Designing an antibody Fv against the P24B GOLD domain

The target is the GOLD domain of endosomal protein P24B from Saccharomyces cerevisiae.

Target sequence: RRCFFEDLSKGDELSISFQFGDRNPQSSSQLTGDFIIYGPERHEVLKTVRDTSHGEITLSAPYKGHFQYCFLNENTGIETKDVTFNIHG

Starting antibody Fv: VH: QVQLVQSGAEVKKPGASVKVSCKASGYNFAGYFMHWVRQAPGQGLEWMGYILAKDDDTKYNEKFKGKATMTSDTSASTAYMELSSLRSDDTAVYYCARDLGYTFIFGYWGQGTTVTVSS VL: DIVMTQSPSTLSASVGDRVTITCKASQSVDDDLAWYQQKPGKAPKLLISDATSLQSGVPSRFSGSGSGTEFTLTISSLQPDDFATYFCQQDYSSILTFGQGTKLEIK

The two are predicted to dock like this:
Amino acid sequence: RRCFFEDLSKGDELSISFQFGDRNPQSSSQLTGDFIIYGPERHEVLKTVRDTSHGEITLSAPYKGHFQYCFLNENTGIETKDVTFNIHG
Amino acid sequence: QVQLVQSGAEVKKPGASVKVSCKASGYNFAGYFMHWVRQAPGQGLEWMGYILAKDDDTKYNEKFKGKATMTSDTSASTAYMELSSLRSDDTAVYYCARDLGYTFIFGYWGQGTTVTVSS
Amino acid sequence: DIVMTQSPSTLSASVGDRVTITCKASQSVDDDLAWYQQKPGKAPKLLISDATSLQSGVPSRFSGSGSGTEFTLTISSLQPDDFATYFCQQDYSSILTFGQGTKLEIK
């Protein structure tokens, strides 16, 4: 599990493009995982994407605060840091 | 104050089904994952899966796919878990649990519901 | 799935003793490890999150250490209230797993 954060003002846009690891040449299955965005203070879940190899998410901040987003690896033997992502503010 | 109150004990025959409820209070029910954890008599804890009531999103431990069905009623702040085609090895205590947020670590637990399956 | 293995399975100790319970993961789980205490007929109670972070209201005689594949729960001076079963749990993966438990018994 690997988490990052952004301090956003209300109405700010956070765009995240992500991909779980490169295809393992010794496995026939694609690497997959989950992506979760949490709101500030009370840690409420704002957005989830589950059981995917890649995705692109845009969030308009509904209020000011410290937003956190987490990547969770699903595959055994794969570390969460095997995720590539880009963030656009 | 976060509270999770589960339905009472159940005694069932093999082949029946059972639906366990977990009523939440003290927080925004729709905004947090509700997890289900099983404990067979004298055994350890097994994570079964979760539901996010906001989106009706579920994730199941593969072991319990086809056995367990997780649902929720946001207007009642209640999560449900149904077990189908009960067998004697489904005899266990079933807990609902809410995580802390940012993590899947369980800070809040229901009191548990004992399901006994006997022929 | 990530296998969590606790040792010992059962531990006998006296009030005032220092005890140590270990948890080993089948792969690195970084610091994504929790410890729970469970008494008979009760739900588990969270003691430690993120390997070392003591939860509010938990006595300071409890401590956690380790990272990666090996983790330790330590009770520095046992009290009568500490006789229970202890479980570790990883949340590194989206598929969560627990250790099999360590029963701490009065000698």

The site spans several strands and their neighbouring loops. Target Ile36, Tyr38, Val45 and Leu72 offer nonpolar surface, while target Arg1, Asp34, Glu44, Arg50, Asp51 and Glu74 carry charge. All structures and effects on binding were computed with a model, not measured.

Binder residues are marked VH or VL, and numbering runs sequentially along each chain shown. Each trial makes one or more swaps in the template, meaning the best design so far.

1. Problem: What does VH Thr58→Lys, which adds a positive charge to CDR-H2, do to the starting design? Solution: Computed binding is about the same, and the template stays. Either residue hydrogen-bonds to target Arg50 through its backbone. Such a bond needs no particular side chain, which probably explains the tolerance.

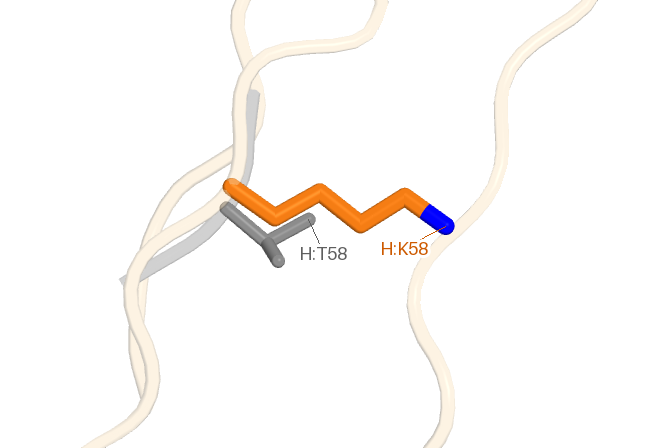
VH Thr58→Lys, with the old side chain in gray and the new one in orange; target residues, blue in the close-ups, are too distant to be drawn here. Each close-up shows one of several predicted models, with close polar atoms joined by dashes; the text follows the consensus of the predictions, so the two can differ.

2. Problem: How does VH Asp55→Glu/Tyr102→Trp fare, with a longer acid in CDR-H2 and a larger ring in CDR-H3? Solution: The modelled interaction holds level, so neither swap is kept. VH Asp55 only grazes target Thr48, whereas glutamate hydrogen-bonds to it and rests against target Lys47. The tryptophan retains the tyrosine's packing with target Tyr38, His43 and Gln68 and adds target His66. Meanwhile, VL hydrogen bonds to target Thr76 and Gly77 disappear, perhaps offsetting these additions.

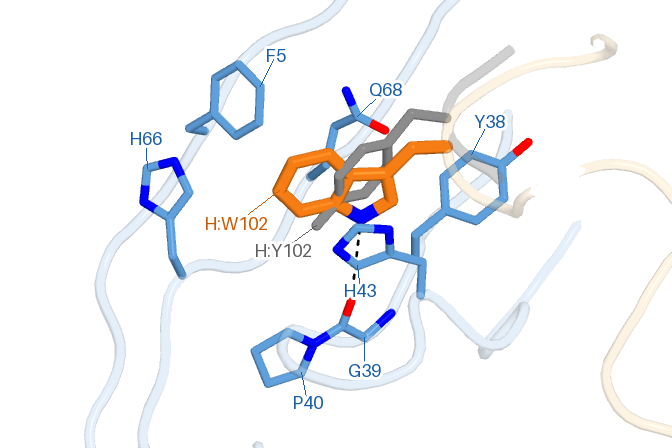
VH Tyr102→Trp among target Phe5, Tyr38, His43, His66 and Gln68.

3. Problem: What if the same CDR-H2 swap comes with a different CDR-H3 change, as VH Asp55→Glu/Thr103→Asn? Solution: No real change is predicted, and the template stands. This time VH Glu55 finds no lasting partner, so its earlier contacts look unreliable. VH Thr103 lies against target Arg1, while the more polar asparagine only brushes target Arg1 and Tyr38. The threonine's packing appears to be worth little.

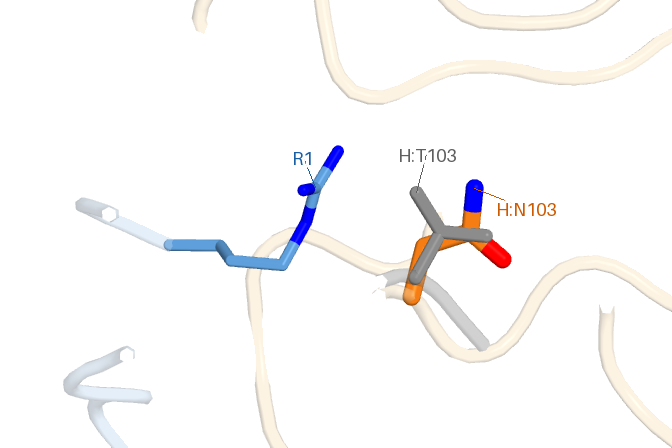
VH Thr103→Asn beside target Arg1.

4. Problem: VH Phe33→Gln trades an aromatic ring in CDR-H1 for an amide. What follows? Solution: Predicted binding hardly moves, and the swap is dropped. Phenylalanine covers target Ile36, Val45 and Thr48, a largely nonpolar patch suited to a ring, whereas glutamine scarcely reaches target Ile36. VH Lys59 picks up packing with target Arg50 and Glu74, but the contacts do not clearly explain why losing the ring costs nothing.

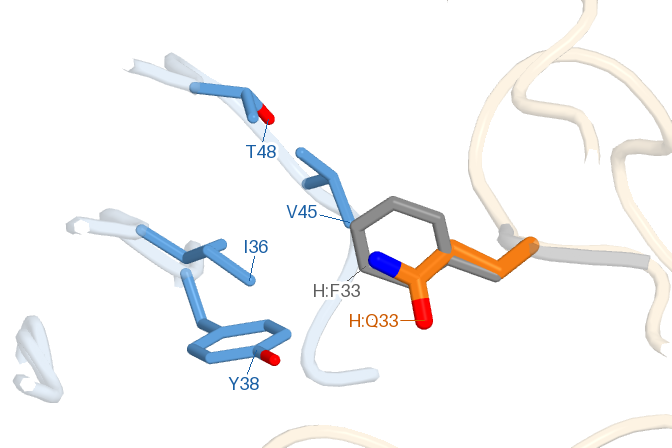
VH Phe33→Gln with target Ile36, Tyr38, Val45 and Thr48.

5. Problem: What comes of VH Phe33→Ile/Thr58→Tyr, a branched hydrophobe in CDR-H1 plus a ring in CDR-H2? Solution: This design is expected to bind about as well as the template, which remains. Of the phenylalanine's partners, isoleucine keeps only target Val45. VH Tyr58 makes the same backbone hydrogen bond to target Arg50 as threonine, again suggesting that this side chain matters little.

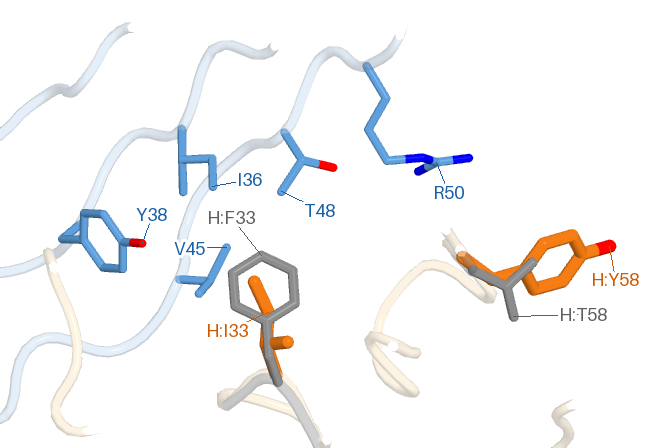
VH Phe33→Ile/Thr58→Tyr with target Ile36, Tyr38, Val45, Thr48 and Arg50.

6. Problem: How does the interface respond to VH Thr58→Lys/VL Tyr92→Asp, which puts a base in CDR-H2 and an acid in CDR-L3? Solution: There is a slight predicted gain, and both swaps enter the template. VL Asp92 gives up the tyrosine's packing with target Glu79 and its hydrogen bond to the backbone of target Thr80. It keeps the backbone pairing with target Arg1, adds a hydrogen bond to that residue's backbone, and forms a salt bridge with target Lys81. VH Lys58 preserves the bond to target Arg50 and is neutral alone in trial 1. The aspartate is therefore the likelier contributor, plausibly because an acid suits these basic surroundings.

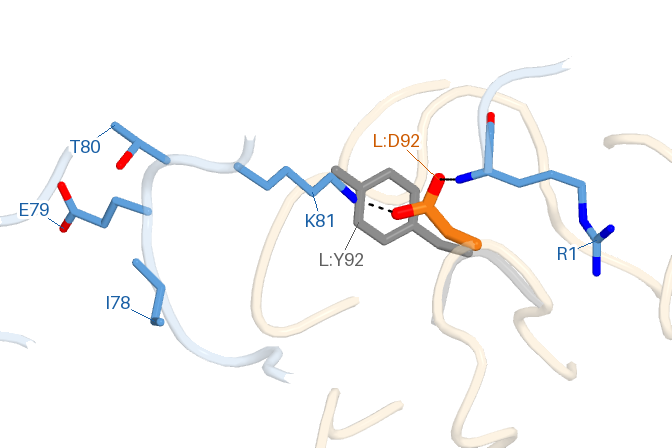
VL Tyr92→Asp near target Arg1, Ile78, Glu79, Thr80 and Lys81.

7. Problem: What does VH Tyr102→Trp do by itself on this template? Solution: The modelled interaction gets stronger, and the tryptophan is carried forward. The backbone hydrogen bond to target Arg1 and the packing with target Tyr38, His43 and Gln68 all persist, and the indole extends to target His66. A broader ring probably covers this partly aromatic surface more fully. The same swap brings no net benefit in trial 2, alongside VH Glu55 on the earlier template, so its value seems to depend on context.

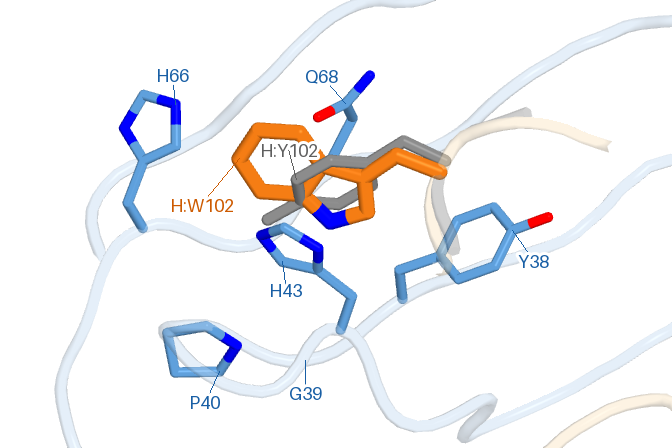
VH Tyr102→Trp against target Tyr38, His43, His66 and Gln68.

8. Problem: VH Gly31→Asn/Phe104→Leu adds a side chain in CDR-H1 and shrinks one in CDR-H3. What is the net effect? Solution: Computed binding goes up slightly, and the pair joins the template. VH Asn31 keeps glycine's backbone pairing with target Val45, and it also lies against target Glu44 and hydrogen-bonds to it, while VH Asn28 loses its own bond to that acid. VH Leu104 largely gives up the phenylalanine's packing with target Ile36 and Leu72. Nearby, VH Trp102 gains contact with target Phe5 and a hydrogen bond to target Gln68. Either the new amide or a resettled CDR-H3 could be responsible, and neither swap can be credited alone.

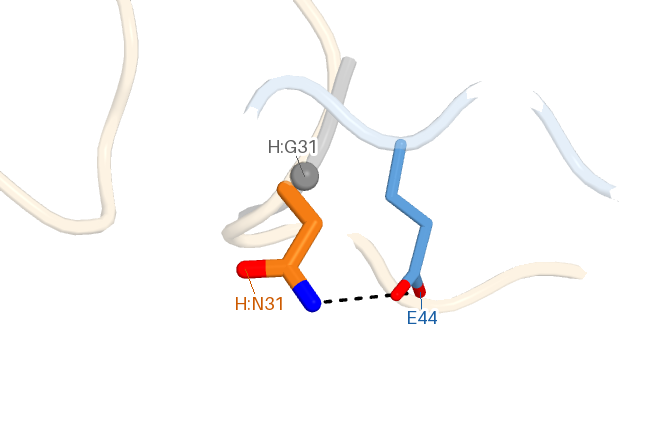
VH Gly31→Asn next to target Glu44.

9. Problem: Where does VH Asn31→His/Lys54→Leu, spanning CDR-H1 and CDR-H2, leave the design? Solution: It is expected to be a weaker binder and is set aside. Histidine still touches target Glu44 and bonds to the backbone of target Val45, but lacks the asparagine's hydrogen bond to the acid. Leucine replaces the lysine's hydrogen bond to the backbone of target Val45 with nonpolar contact at target Leu46. VL Ser93 also loses its bond to target Asn73. Removing a positively charged donor near an acidic loop may hurt, although the swaps are not separated.

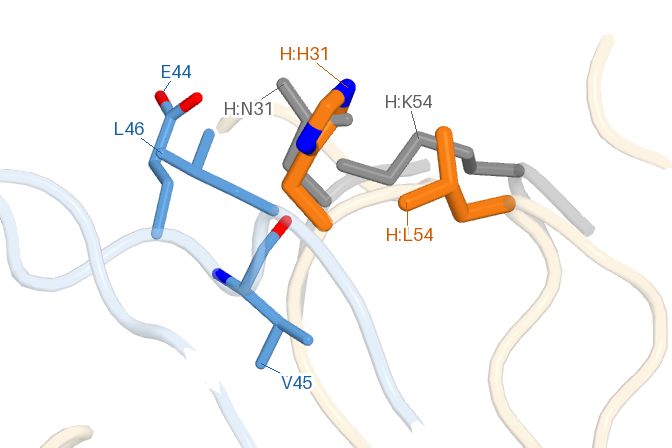
VH Asn31→His/Lys54→Leu along target Glu44, Val45 and Leu46.

10. Problem: What happens when VH Phe33→Met/Leu52→Ile reshapes hydrophobic side chains in CDR-H1 and CDR-H2? Solution: The prediction is essentially a tie, leaving the template in place. Methionine retains only target Ile36 from the ring's contacts, and VH residue 52 shifts from target Val45 to target Thr48. This patch seems to accept several ways of being covered.

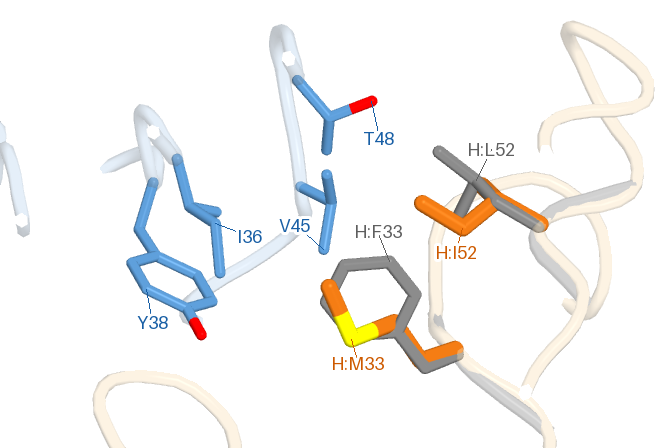
VH Phe33→Met/Leu52→Ile with target Ile36, Tyr38, Val45 and Thr48.

11. Problem: How does an acid in CDR-H3, VH Thr103→Asp, affect the design? Solution: Computed binding stays about level, and threonine is retained. Aspartate loses the packing with target Arg1 and forms no salt bridge in return, only skimming target Arg1 and Tyr38. VH Trp102 sheds some contacts while VL gains others at target Lys81, possibly in compensation. Opposite charges placed near each other do not necessarily pair.

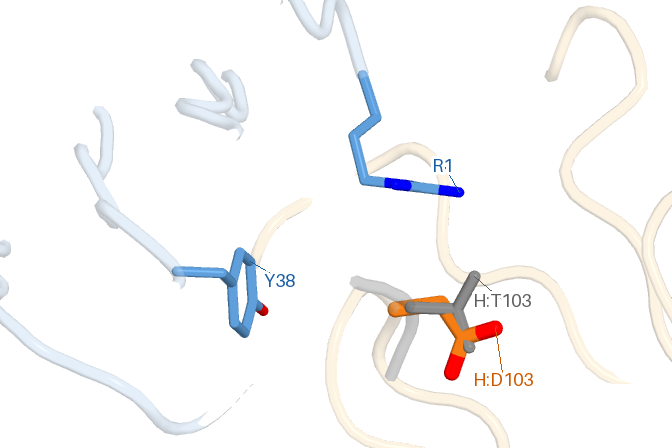
VH Thr103→Asp near target Arg1 and Tyr38.

12. Problem: What is the effect of removing a CDR-L3 side chain through VL Ser93→Gly? Solution: Neither a gain nor a loss is predicted, so serine stays. Without the hydroxyl, the hydrogen bond to the backbone of target Asn73 disappears, while VL Asp1 and Ile2 pick up contacts with target Asn75. The serine's bond appears replaceable.

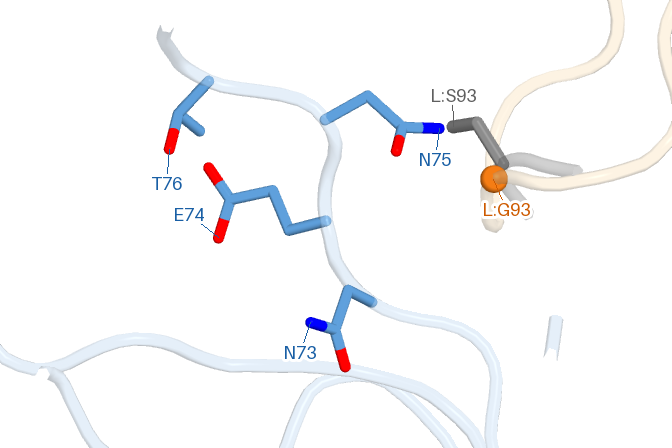
VL Ser93→Gly beside target Asn73, Glu74, Asn75 and Thr76.

13. Problem: What results from changing adjacent CDR-H3 residues with VH Trp102→Tyr/Thr103→Asp? Solution: The pair is predicted to diminish binding and is not adopted. Tyrosine keeps the packing with target Tyr38, His43 and Gln68 and bonds to the backbone of target Gly39, but no longer reaches target Phe5. Aspartate again loosens the contact with target Arg1. Since the aspartate alone is neutral, the smaller ring probably contributes, perhaps only in combination with its altered neighbour.

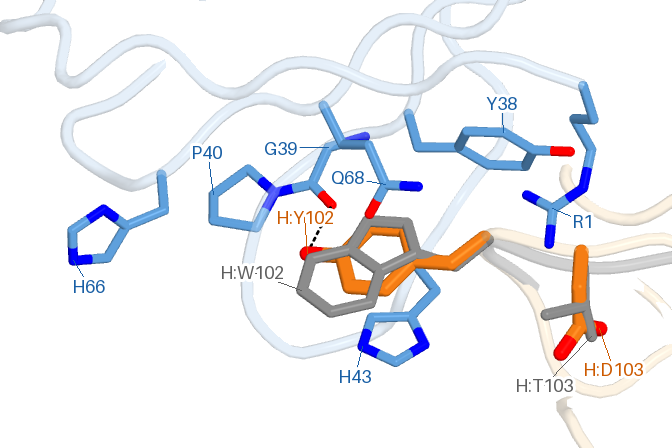
VH Trp102→Tyr/Thr103→Asp with target Arg1, Tyr38, Gly39, His43, His66 and Gln68.

14. Problem: VH Asn31→Gly/Trp102→Tyr restores starting residues in CDR-H1 and CDR-H3. How does it compare? Solution: The modelled interaction is about as strong as before, and the template is unchanged. Glycine loses the side-chain contacts with target Glu44, but VH Asn28 takes them over. Tyrosine loses contact with target Phe5 and the hydrogen bonds to target Arg1 and Gln68. The handover may cushion the first swap, but the contacts do not explain why the second is tolerated.

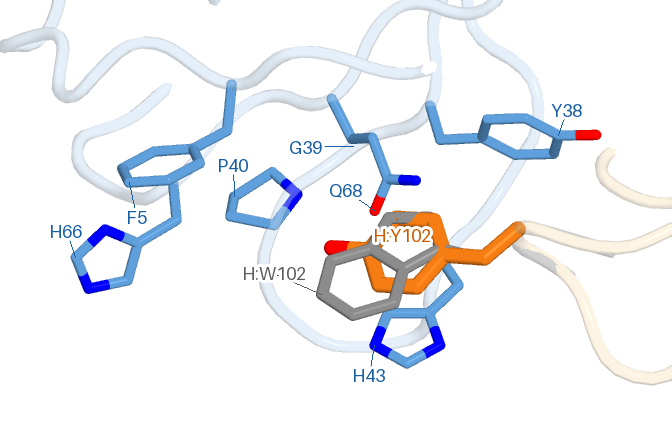
VH Trp102→Tyr among target Phe5, Tyr38, His43, His66 and Gln68.

15. Problem: And what of VH Lys58→Thr/Trp102→Tyr, which restores starting residues in CDR-H2 and CDR-H3? Solution: Predicted binding is much the same, and neither swap is taken up. The backbone bond from VH residue 58 to target Arg50 survives. Tyrosine gives up target Phe5 and the hydrogen bond to target Gln68, while VH Tyr32 and Leu100 make new contacts in the loop holding target Arg42 and His43. These may make up for the smaller ring.

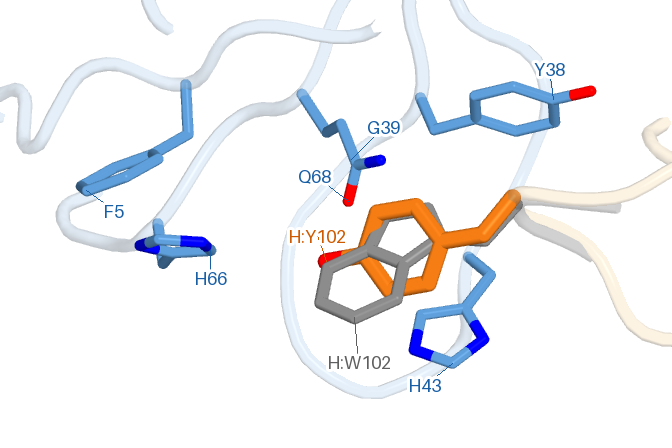
VH Trp102→Tyr facing target Phe5, Tyr38, Gly39, His43, His66 and Gln68.

16. Problem: How does a shorter polar side chain in CDR-H1, VH Asn31→Ser, perform? Solution: Computed binding shows no clear shift, so asparagine remains. Serine keeps the packing with target Glu44 and the backbone pairing with target Val45. Its hydrogen bond to the acid is missing, but VH Asn28 supplies one, suggesting that either position can serve as donor.

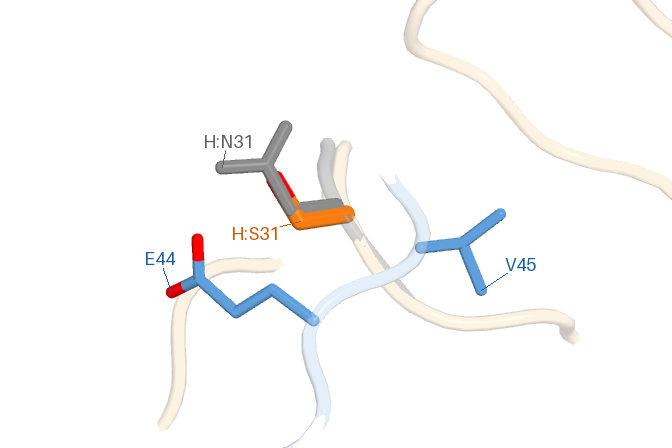
VH Asn31→Ser with target Glu44 and Val45.

The best design overall is the template from trial 8, carrying VH Gly31→Asn/Thr58→Lys/Tyr102→Trp/Phe104→Leu and VL Tyr92→Asp. It is expected to be a far stronger binder than the starting design, although its interface is predicted with only moderate confidence.

Final sequence: VH: QVQLVQSGAEVKKPGASVKVSCKASGYNFANYFMHWVRQAPGQGLEWMGYILAKDDDKKYNEKFKGKATMTSDTSASTAYMELSSLRSDDTAVYYCARDLGWTLIFGYWGQGTTVTVSS VL: DIVMTQSPSTLSASVGDRVTITCKASQSVDDDLAWYQQKPGKAPKLLISDATSLQSGVPSRFSGSGSGTEFTLTISSLQPDDFATYFCQQDDSSILTFGQGTKLEIK

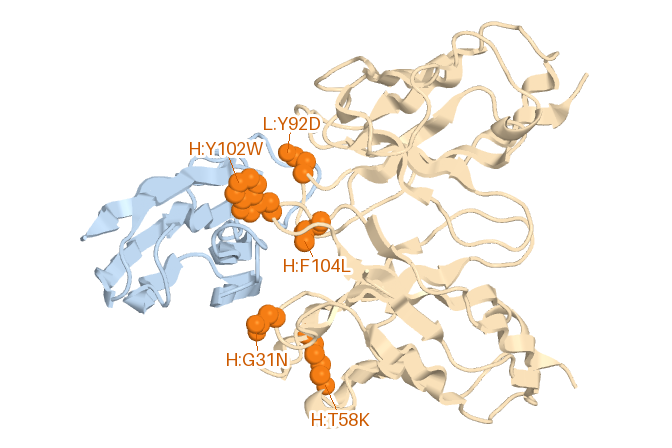
The whole final complex, with the target in pale blue, the binder in pale orange and the side chains that differ from the start as orange spheres.

For this target, the predictions favor a large aromatic residue at VH 102, lying against target Phe5, Tyr38, His43 and Gln68. Tryptophan gives the clearest single predicted gain, although tyrosine matches it in some combinations. They also favor acids around target Arg1, where VL Asp32 and Asp91 form salt bridges and VL Asp92 bonds to the backbone. A small polar residue at VH 31 fits beside target Glu44, with its backbone paired to target Val45. VH Asp57 meets target Arg50, and VH Lys59 meets target Asp34, Asp51 and Glu74, but these charge pairs, like those of VL Asp32 and Asp91, are not tested by any swap.

The predictions leave latitude at VH 33, 52 and 58 and at VL 93. They disfavor histidine at VH 31 together with leucine at VH 54, and tyrosine at VH 102 together with aspartate at VH 103, so keeping VH Lys54 and Thr103 is the cautious choice.